The target was YchJ, a UPF0225 protein from Nitrosophilus labii, and the binder was a nanobody.

Target sequence, possibly a single domain: MAPDALTLMKSRYCAYATGKVHYIIKTTHPDNSDYTEDTKRWKEDIALFCKNTDFLKLTVLQFIDGKEEAYVTFSAILSSGELKEKSRFLKKDGKWLYVDGEFN

Starting nanobody: QVQLVESGGGLVQAGDSLRVSCAGSGFFFSLFTMGWFRQAPGKEREFVASIVNYGITDYADSVRGRFTISRDNAESMMYLQMNSLKPEDTAVYYCAAKPAWGTLRFSEDNVHYWGQGTQVTVSS

Co-folded model of the target and the binder:
Amino acid sequence: MAPDALTLMKSRYCAYATGKVHYIIKTTHPDNSDYTEDTKRWKEDIALFCKNTDFLKLTVLQFIDGKEEAYVTFSAILSSGELKEKSRFLKKDGKWLYVDGEFN
Amino acid sequence: QVQLVESGGGLVQAGDSLRVSCAGSGFFFSLFTMGWFRQAPGKEREFVASIVNYGITDYADSVRGRFTISRDNAESMMYLQMNSLKPEDTAVYYCAAKPAWGTLRFSEDNVHYWGQGTQVTVSS
């Protein structure tokens, strides 16, 4: 269980990079637009993304911590391009979970 | 800023073909699953077709076999070739984008960016 949203964000990046699909689903907040009870299809989709993408570099740009809500802005260099995201995290039952992001 | 701009709509006769296009800017196009939705007057916006950045496509049953989605990542363009058009295909066609990571399910509630739409009218 990640102690803060920054640690969660880094662990999710590593999970994508190493194909740890169950970790991605486990750490996704129910308010995320991809959230679904049909986790079999969701896992298969994430696995396809991981298989088709190389994760080259991660740079954390900003961390705005909070008690119940937090934000991490990062730049990730992927084989498909540069992802800049301001990710939003919420605490649910004492656990930080990824909710959504804004992209540049 | 992210922008999606559709073009190529128009008035055609039943049985005709038409190609609509979507130009993306303000983001790395290859990071996104792209798709088309459409909305007929008085109806909910509905999924038409999608294409992931590595080429997997999906189609609504109503258009399968008649419509072909494609993309050119180098030019940041997506296309919808619409053949054998029917009056029932009359709608505003919207370009849509969602991040490539996550589900391949493409529905109105998980679209991150929308275009303004292009009108396609098919007369009988």

The site spanned a helical face (Y16 and R41 to N52), strands carrying L83, E85, Y98 and F103, and loops at D34 and S80. All structures and binding effects here were computed, not measured. Numbering is sequential along each chain, with no antibody scheme. Mutated residues always belong to the nanobody, and their contact partners to the target.

## Variant 1: W101F, L104F

In CDR3, W101 lay against Y16, F49, L83 and F103, and L104 against D45. W101F with L104F left a predicted binder about as good, and was not kept. F101 lost F103 while F104 reached Y16, I46 and F49, so gains may have offset losses.

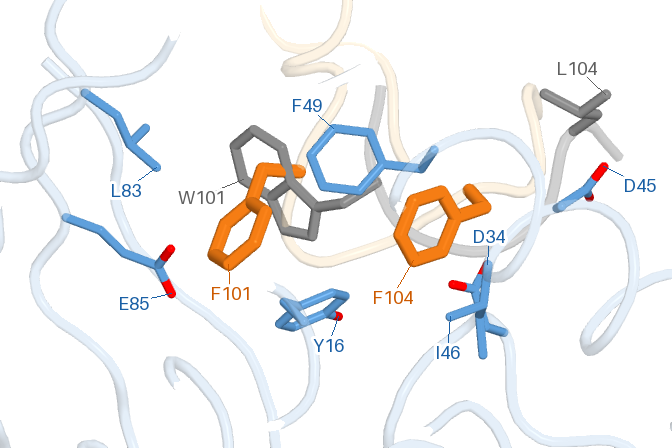
W101F and L104F near Y16 and F49, with old side chains gray, new ones orange and target residues blue. Each close-up shows one of several predicted models, with close polar atoms joined by dashes; a bond that most other predictions lack is treated as absent in the text.

## Variant 2: F32Y, A100W

F32 in CDR1 grazed F103, and A100 in CDR3 touched F49. With F32Y and A100W, modelled engagement was far worse than the template's. No reliable pose emerged, perhaps because of the added bulk.

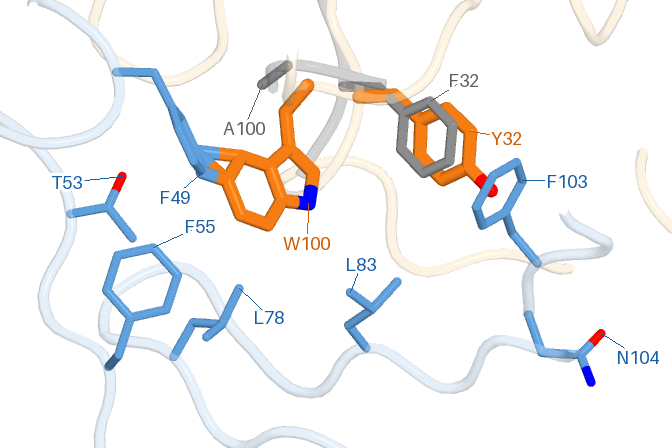
A100W and F32Y near target F49 and F103.

## Variant 3: Y54D, T103V

Y54 in CDR2 covered L48 and N52, and T103 in CDR3 met D34 and W42. With Y54D and T103V, the computed complex seemed far looser. V103 touched D34 and D45, but D54 found no steady partner; a carboxylate probably suits the leucine surface poorly.

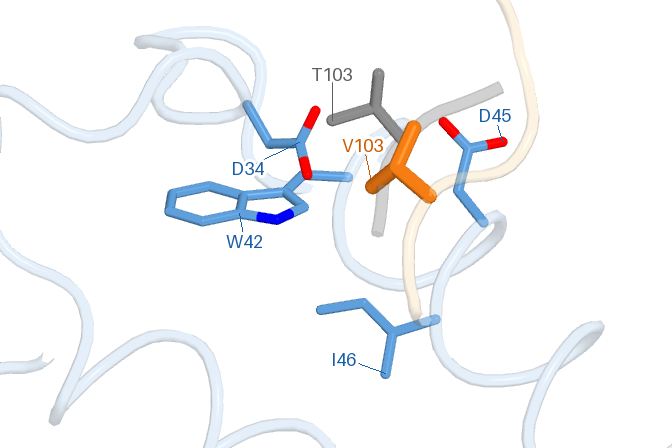
T103V near target D34, W42 and D45.

## Variant 4: L31Q, Y54L, N110Y

L31 in CDR1 rested on S80 and L83, Y54 on L48 and N52, and N110 in CDR3 on S33. Together, L31Q, Y54L and N110Y seemed to hurt predicted binding badly. The nanobody could not be placed confidently, leaving the cause open.

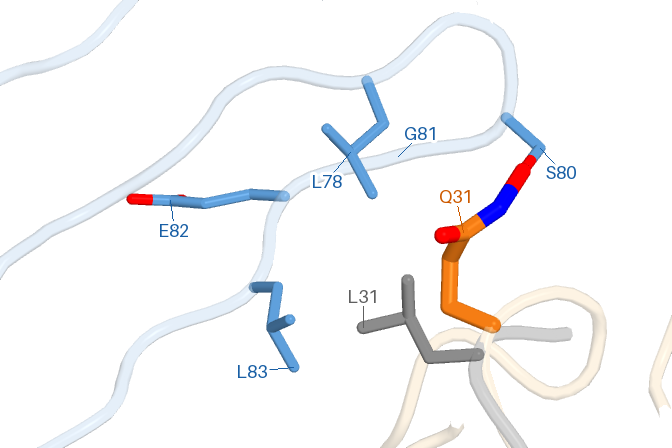
L31Q near target S80 and L83.

## Variant 5: F28Y, T103H

F28 in CDR1 contacted E82, and T103 contacted D34 and W42. After F28Y and T103H, the modelled interface was plausibly less stable. Both kept their partners, Y28 added G81, and H103 hydrogen-bonded to the D34 backbone, so the contacts did not explain the decline.

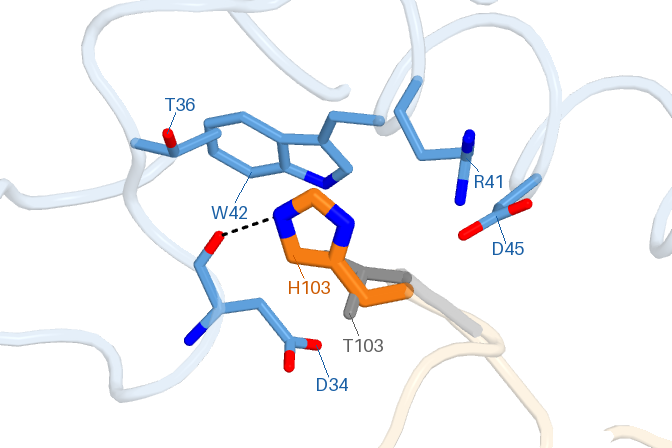
T103H near target D34 and W42.

## Variant 6: W101Y, R105I

W101 sat among Y16, F49, L83 and F103, while R105, also in CDR3, hydrogen-bonded to the S33 backbone. Predicted binding after W101Y and R105I was stronger, and this became the template.

Y101 kept all four neighbours and added hydrogen bonds to E85 and Y98, plus one from its backbone to Y16. I105 settled against R41. Tyrosine plausibly suits a hydrophobic pocket with a polar edge, and removing a positive charge near target R41 may also have helped.

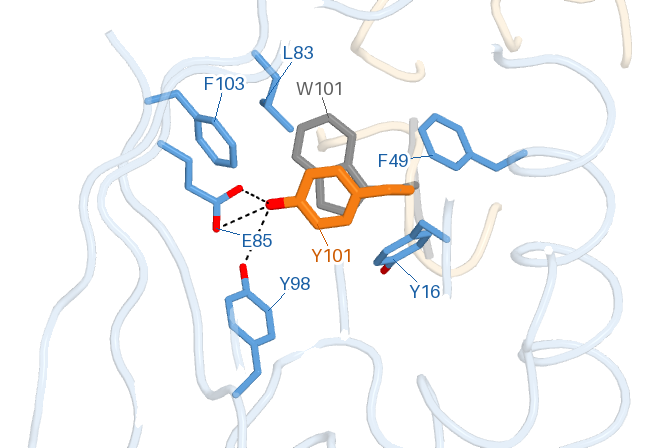
W101Y near target Y16, E85 and Y98.

## Variant 7: Y54F, Y101S, T103S

Y54 now touched L48, F49 and N52, Y101 filled its pocket, and T103 hydrogen-bonded to D34 and D45. Y54F, Y101S and T103S left a far weaker predicted binder. There was no dependable pose, and I suspect the loss of the ring at 101.

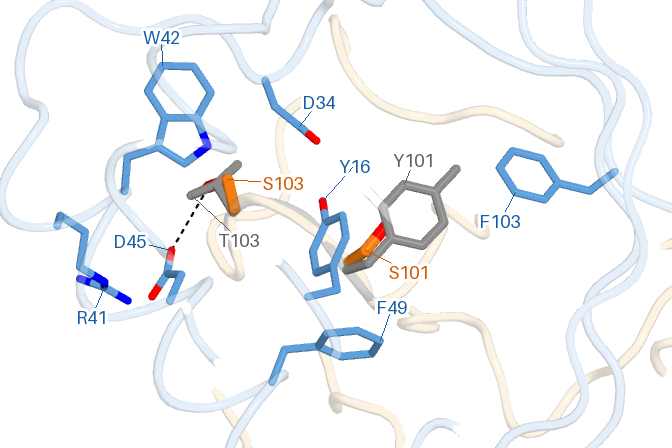
Y101S and T103S near target Y16, D34 and F49.

## Variant 8: F28T, Y54F, H112K

F28 lay on G81 and E82, Y54 on L48, F49 and N52, and H112 in CDR3 only brushed S33, G101 and F103. With F28T, Y54F and H112K, the target was predicted to be better engaged, and all three were carried forward.

T28 hydrogen-bonded to the E82 backbone, and F54 kept L48 and N52. K112 formed a salt bridge with E102, bonded to the G101 backbone and leaned on F103. The charge pairing is an attractive explanation, though no mutation was isolated.

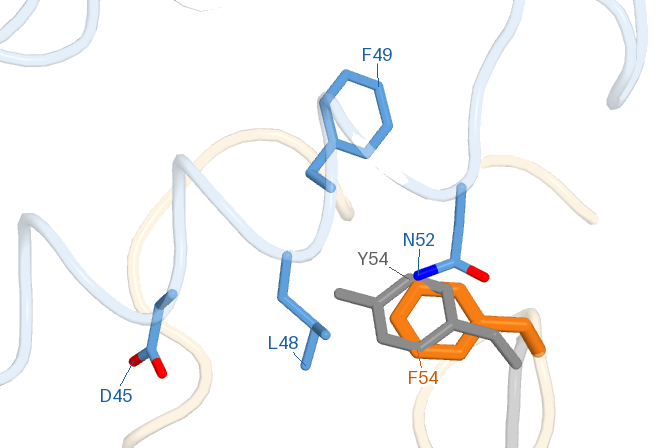
Y54F near target L48 and N52.

## Variant 9: P99A, D109S

In CDR3, P99 sat against F103 and D109 skimmed S33. With P99A and D109S, the modelled complex seemed much more loosely bound. The pose was uncertain, possibly because proline had been holding the loop in shape.

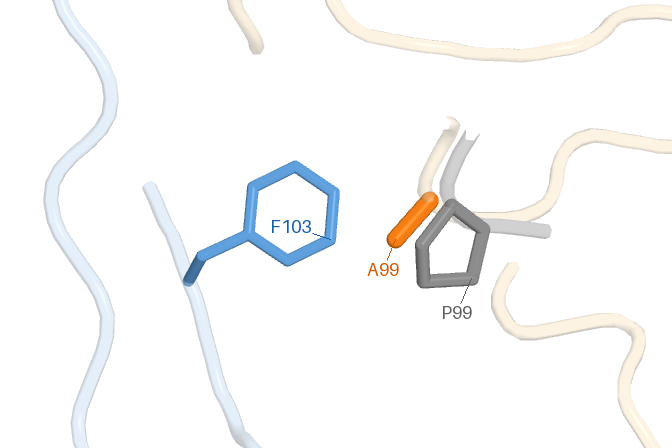
P99A near target F103.

## Variant 10: T103S, D109S

T103 bonded to D34 and D45, while D109 hardly reached S33. T103S with D109S seemed neutral for predicted binding, and the template stayed. S103 preserved both hydrogen bonds, suggesting that the threonine methyl was dispensable.

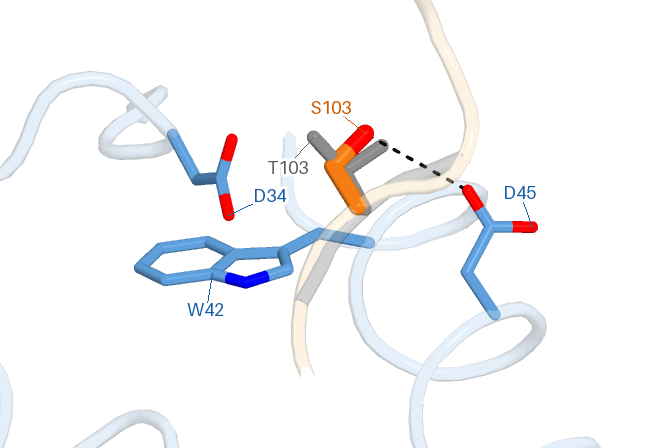
T103S near target D34 and D45.

## Variant 11: G26N, S30N, L31I

In CDR1, G26 grazed target F103 and N104, S30 bonded to the S80 backbone, and L31 touched S80 and L83. After G26N, S30N and L31I, the computed interface was plausibly as stable as before, and none was kept. N26 remained peripheral, N30 kept the bond and I31 kept L83, so little changed.

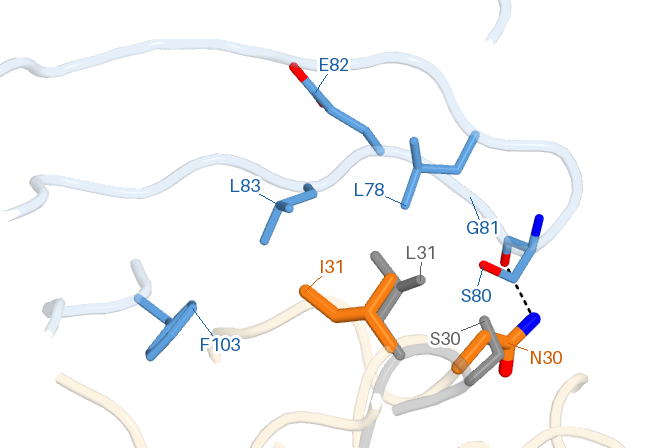
L31I and S30N near target S80 and L83.

## Variant 12: L31H, A100V, Y101W

L31 met S80 and L83, A100 met F49, and Y101 bonded to Y16, E85 and Y98. Expected binding after L31H, A100V and Y101W was far weaker. H31 gained contacts and V100 stayed on F49, but W101 lost the bonds to Y16 and Y98. That loss, or crowding at 100, could be responsible.

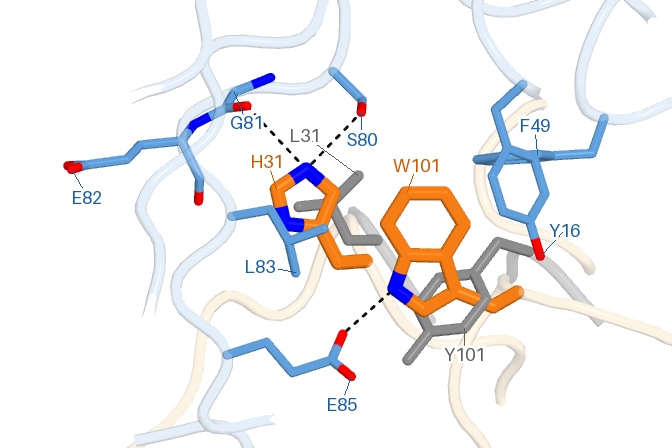
Y101W and L31H near target Y16, S80 and E85.

## Variant 13: L31Y, F54Q, Y113V

L31 lay on S80 and L83, F54 on L48 and N52, and Y113 in CDR3 on F103. L31Y, F54Q and Y113V left a weaker predicted binder. Y31 bonded to the target backbone from S79 to G81, but Q54 lost L48 and V113 lost F103. The missing hydrophobic packing probably outweighed the new bonds.

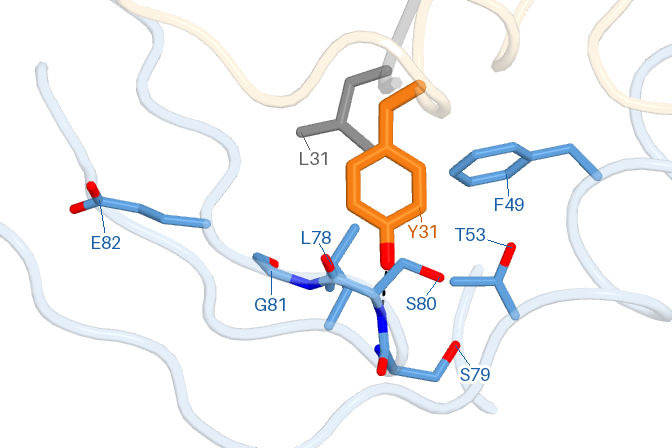
L31Y near target L78, S80 and G81.

## Variant 14: Y101F, T103K, N110H

Y101 bonded to Y16, E85 and Y98, T103 bonded to D34 and D45, and N110 touched S33. With Y101F, T103K and N110H, modelled engagement fell far below the template's. H110 bonded to S33, but F101 made no hydrogen bonds and K103 lost D45, suggesting that the two hydroxyls mattered.

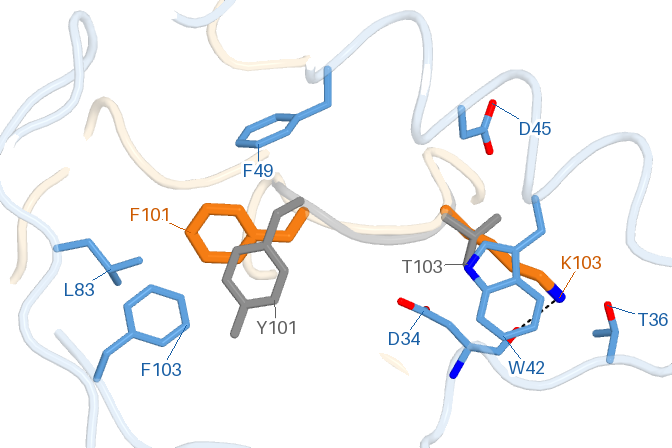
Y101F and T103K near target D34, D45 and F49.

## Variant 15: L31Y, A100W, L104H

L31 contacted S80 and L83, A100 contacted F49, and L104 contacted D45. With L31Y, A100W and L104H, the predicted complex seemed far looser. Y31 and H104 added hydrogen bonds and W100 stayed on F49, but binder Y101 lost its bond to target Y98. Bulk at 100 may have disturbed its neighbour.

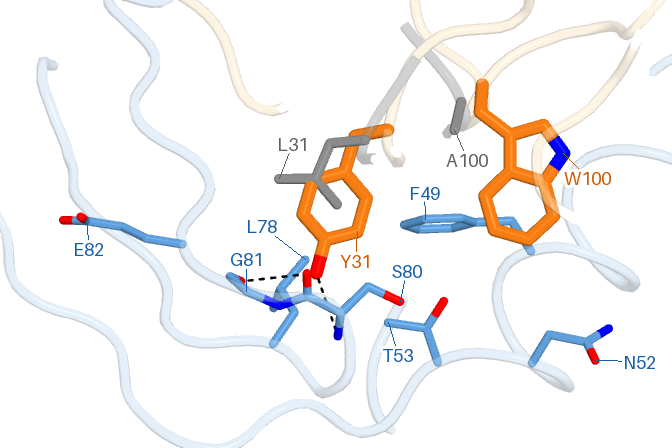
L31Y and A100W near target F49 and S80.

## Variant 16: A100I, L104N, I105E

A100, L104 and I105 rested on F49, D45 and R41, respectively. A100I, L104N and I105E seemed very damaging to computed binding. The pose changed: I100 kept F49, N104 brushed S80, and E105 had no stable partner. The altered loop presumably no longer fitted along the helix.

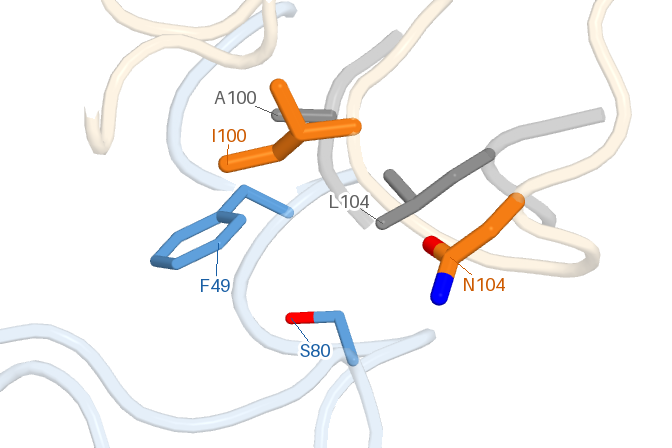
L104N and A100I near target F49 and S80, with the old binder laid onto the new pose.

## Variant 17: L104I, N110F, Y113R

L104 touched D45, N110 touched S33, and Y113 touched F103. After L104I, N110F and Y113R, the modelled interface looked far less stable. I104 and F110 kept their partners, but R113 scarcely reached F103, and binder K112 lost its salt bridge to E102. Weakening that edge was the likely cost.

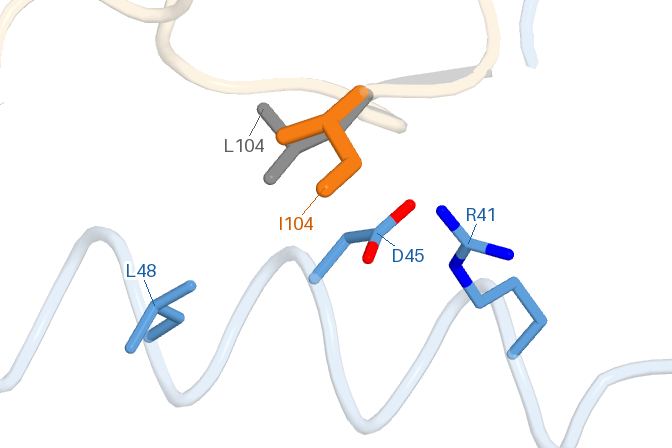
L104I near target R41 and D45.

## Variant 18: T103S, L104G, K112H

T103 held D34 and D45, L104 held D45, and K112 held G101, E102 and F103. Predicted binding after T103S, L104G and K112H was far weaker. The pose shifted, and none of the new residues made steady contact. Since T103S had been tolerated, losing the lysine, perhaps combined with a more flexible loop, was a plausible cause.

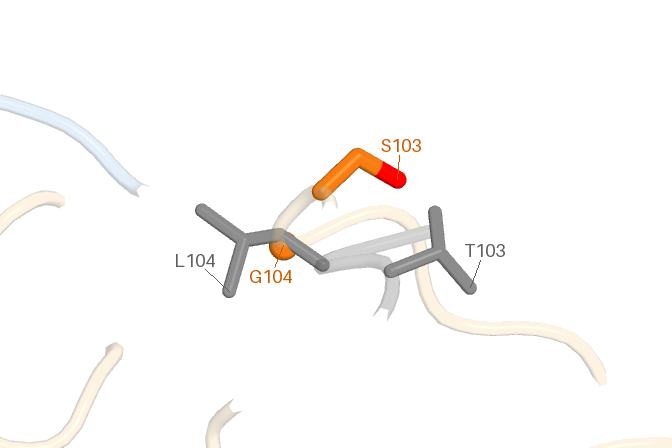
T103S and L104G, with the old binder laid onto the new pose.

## Variant 19: L104G, D109S

L104 met D45 through both packing and a backbone hydrogen bond, while D109 grazed S33. L104G with D109S left a stronger predicted binder, and both were kept.

G104 retained the backbone bond, and S109 remained marginal. Elsewhere, binder T28, L31 and T103 gained contact with G81, L78 and W42, respectively. D109S had been part of a neutral pair, so glycine may have let the loop settle, here with K112 still in place.

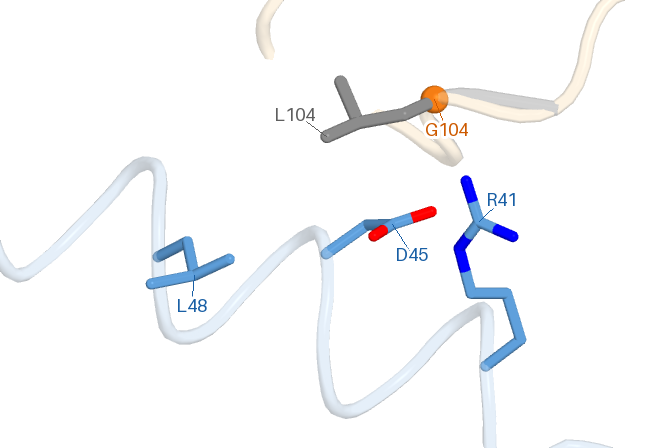
L104G near target R41, D45 and L48.

## The final design and the target's preferences

Variant 19 was the best overall and was predicted to bind far better than the start. It carried F28T, Y54F, W101Y, L104G, R105I, D109S and H112K.

Final sequence: QVQLVESGGGLVQAGDSLRVSCAGSGFTFSLFTMGWFRQAPGKEREFVASIVNFGITDYADSVRGRFTISRDNAESMMYLQMNSLKPEDTAVYYCAAKPAYGTGIFSESNVKYWGQGTQVTVSS

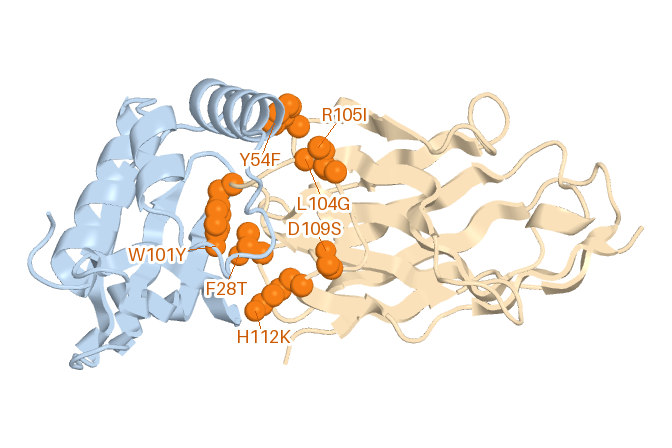
The final complex, with the target pale blue, the binder pale orange and side chains that differ from the start as orange spheres.

Because mutations came in groups, preferences at single positions are inferences. The predictions favor an interface centred on CDR3, with tyrosine at binder 101 packing among target Y16, F49, L83 and F103 while bonding to E85 and Y98. Around it, they favor proline at 99, alanine at 100, a small hydroxyl side chain at 103, glycine at 104 and isoleucine at 105. At the edges, they favor lysine at 112 against target E102, aromatic rings at 113 and 54 against target F103 and L48, an aliphatic residue at 31, and small polar residues at 28 and 30 that bond to the target backbone.

They disfavor enlarging binder 100, removing the ring at 101, putting large side chains at 103, and replacing the aromatics at 54 or 113 with nonaromatic residues. Extra peripheral contacts did not appear to compensate for disturbing these positions.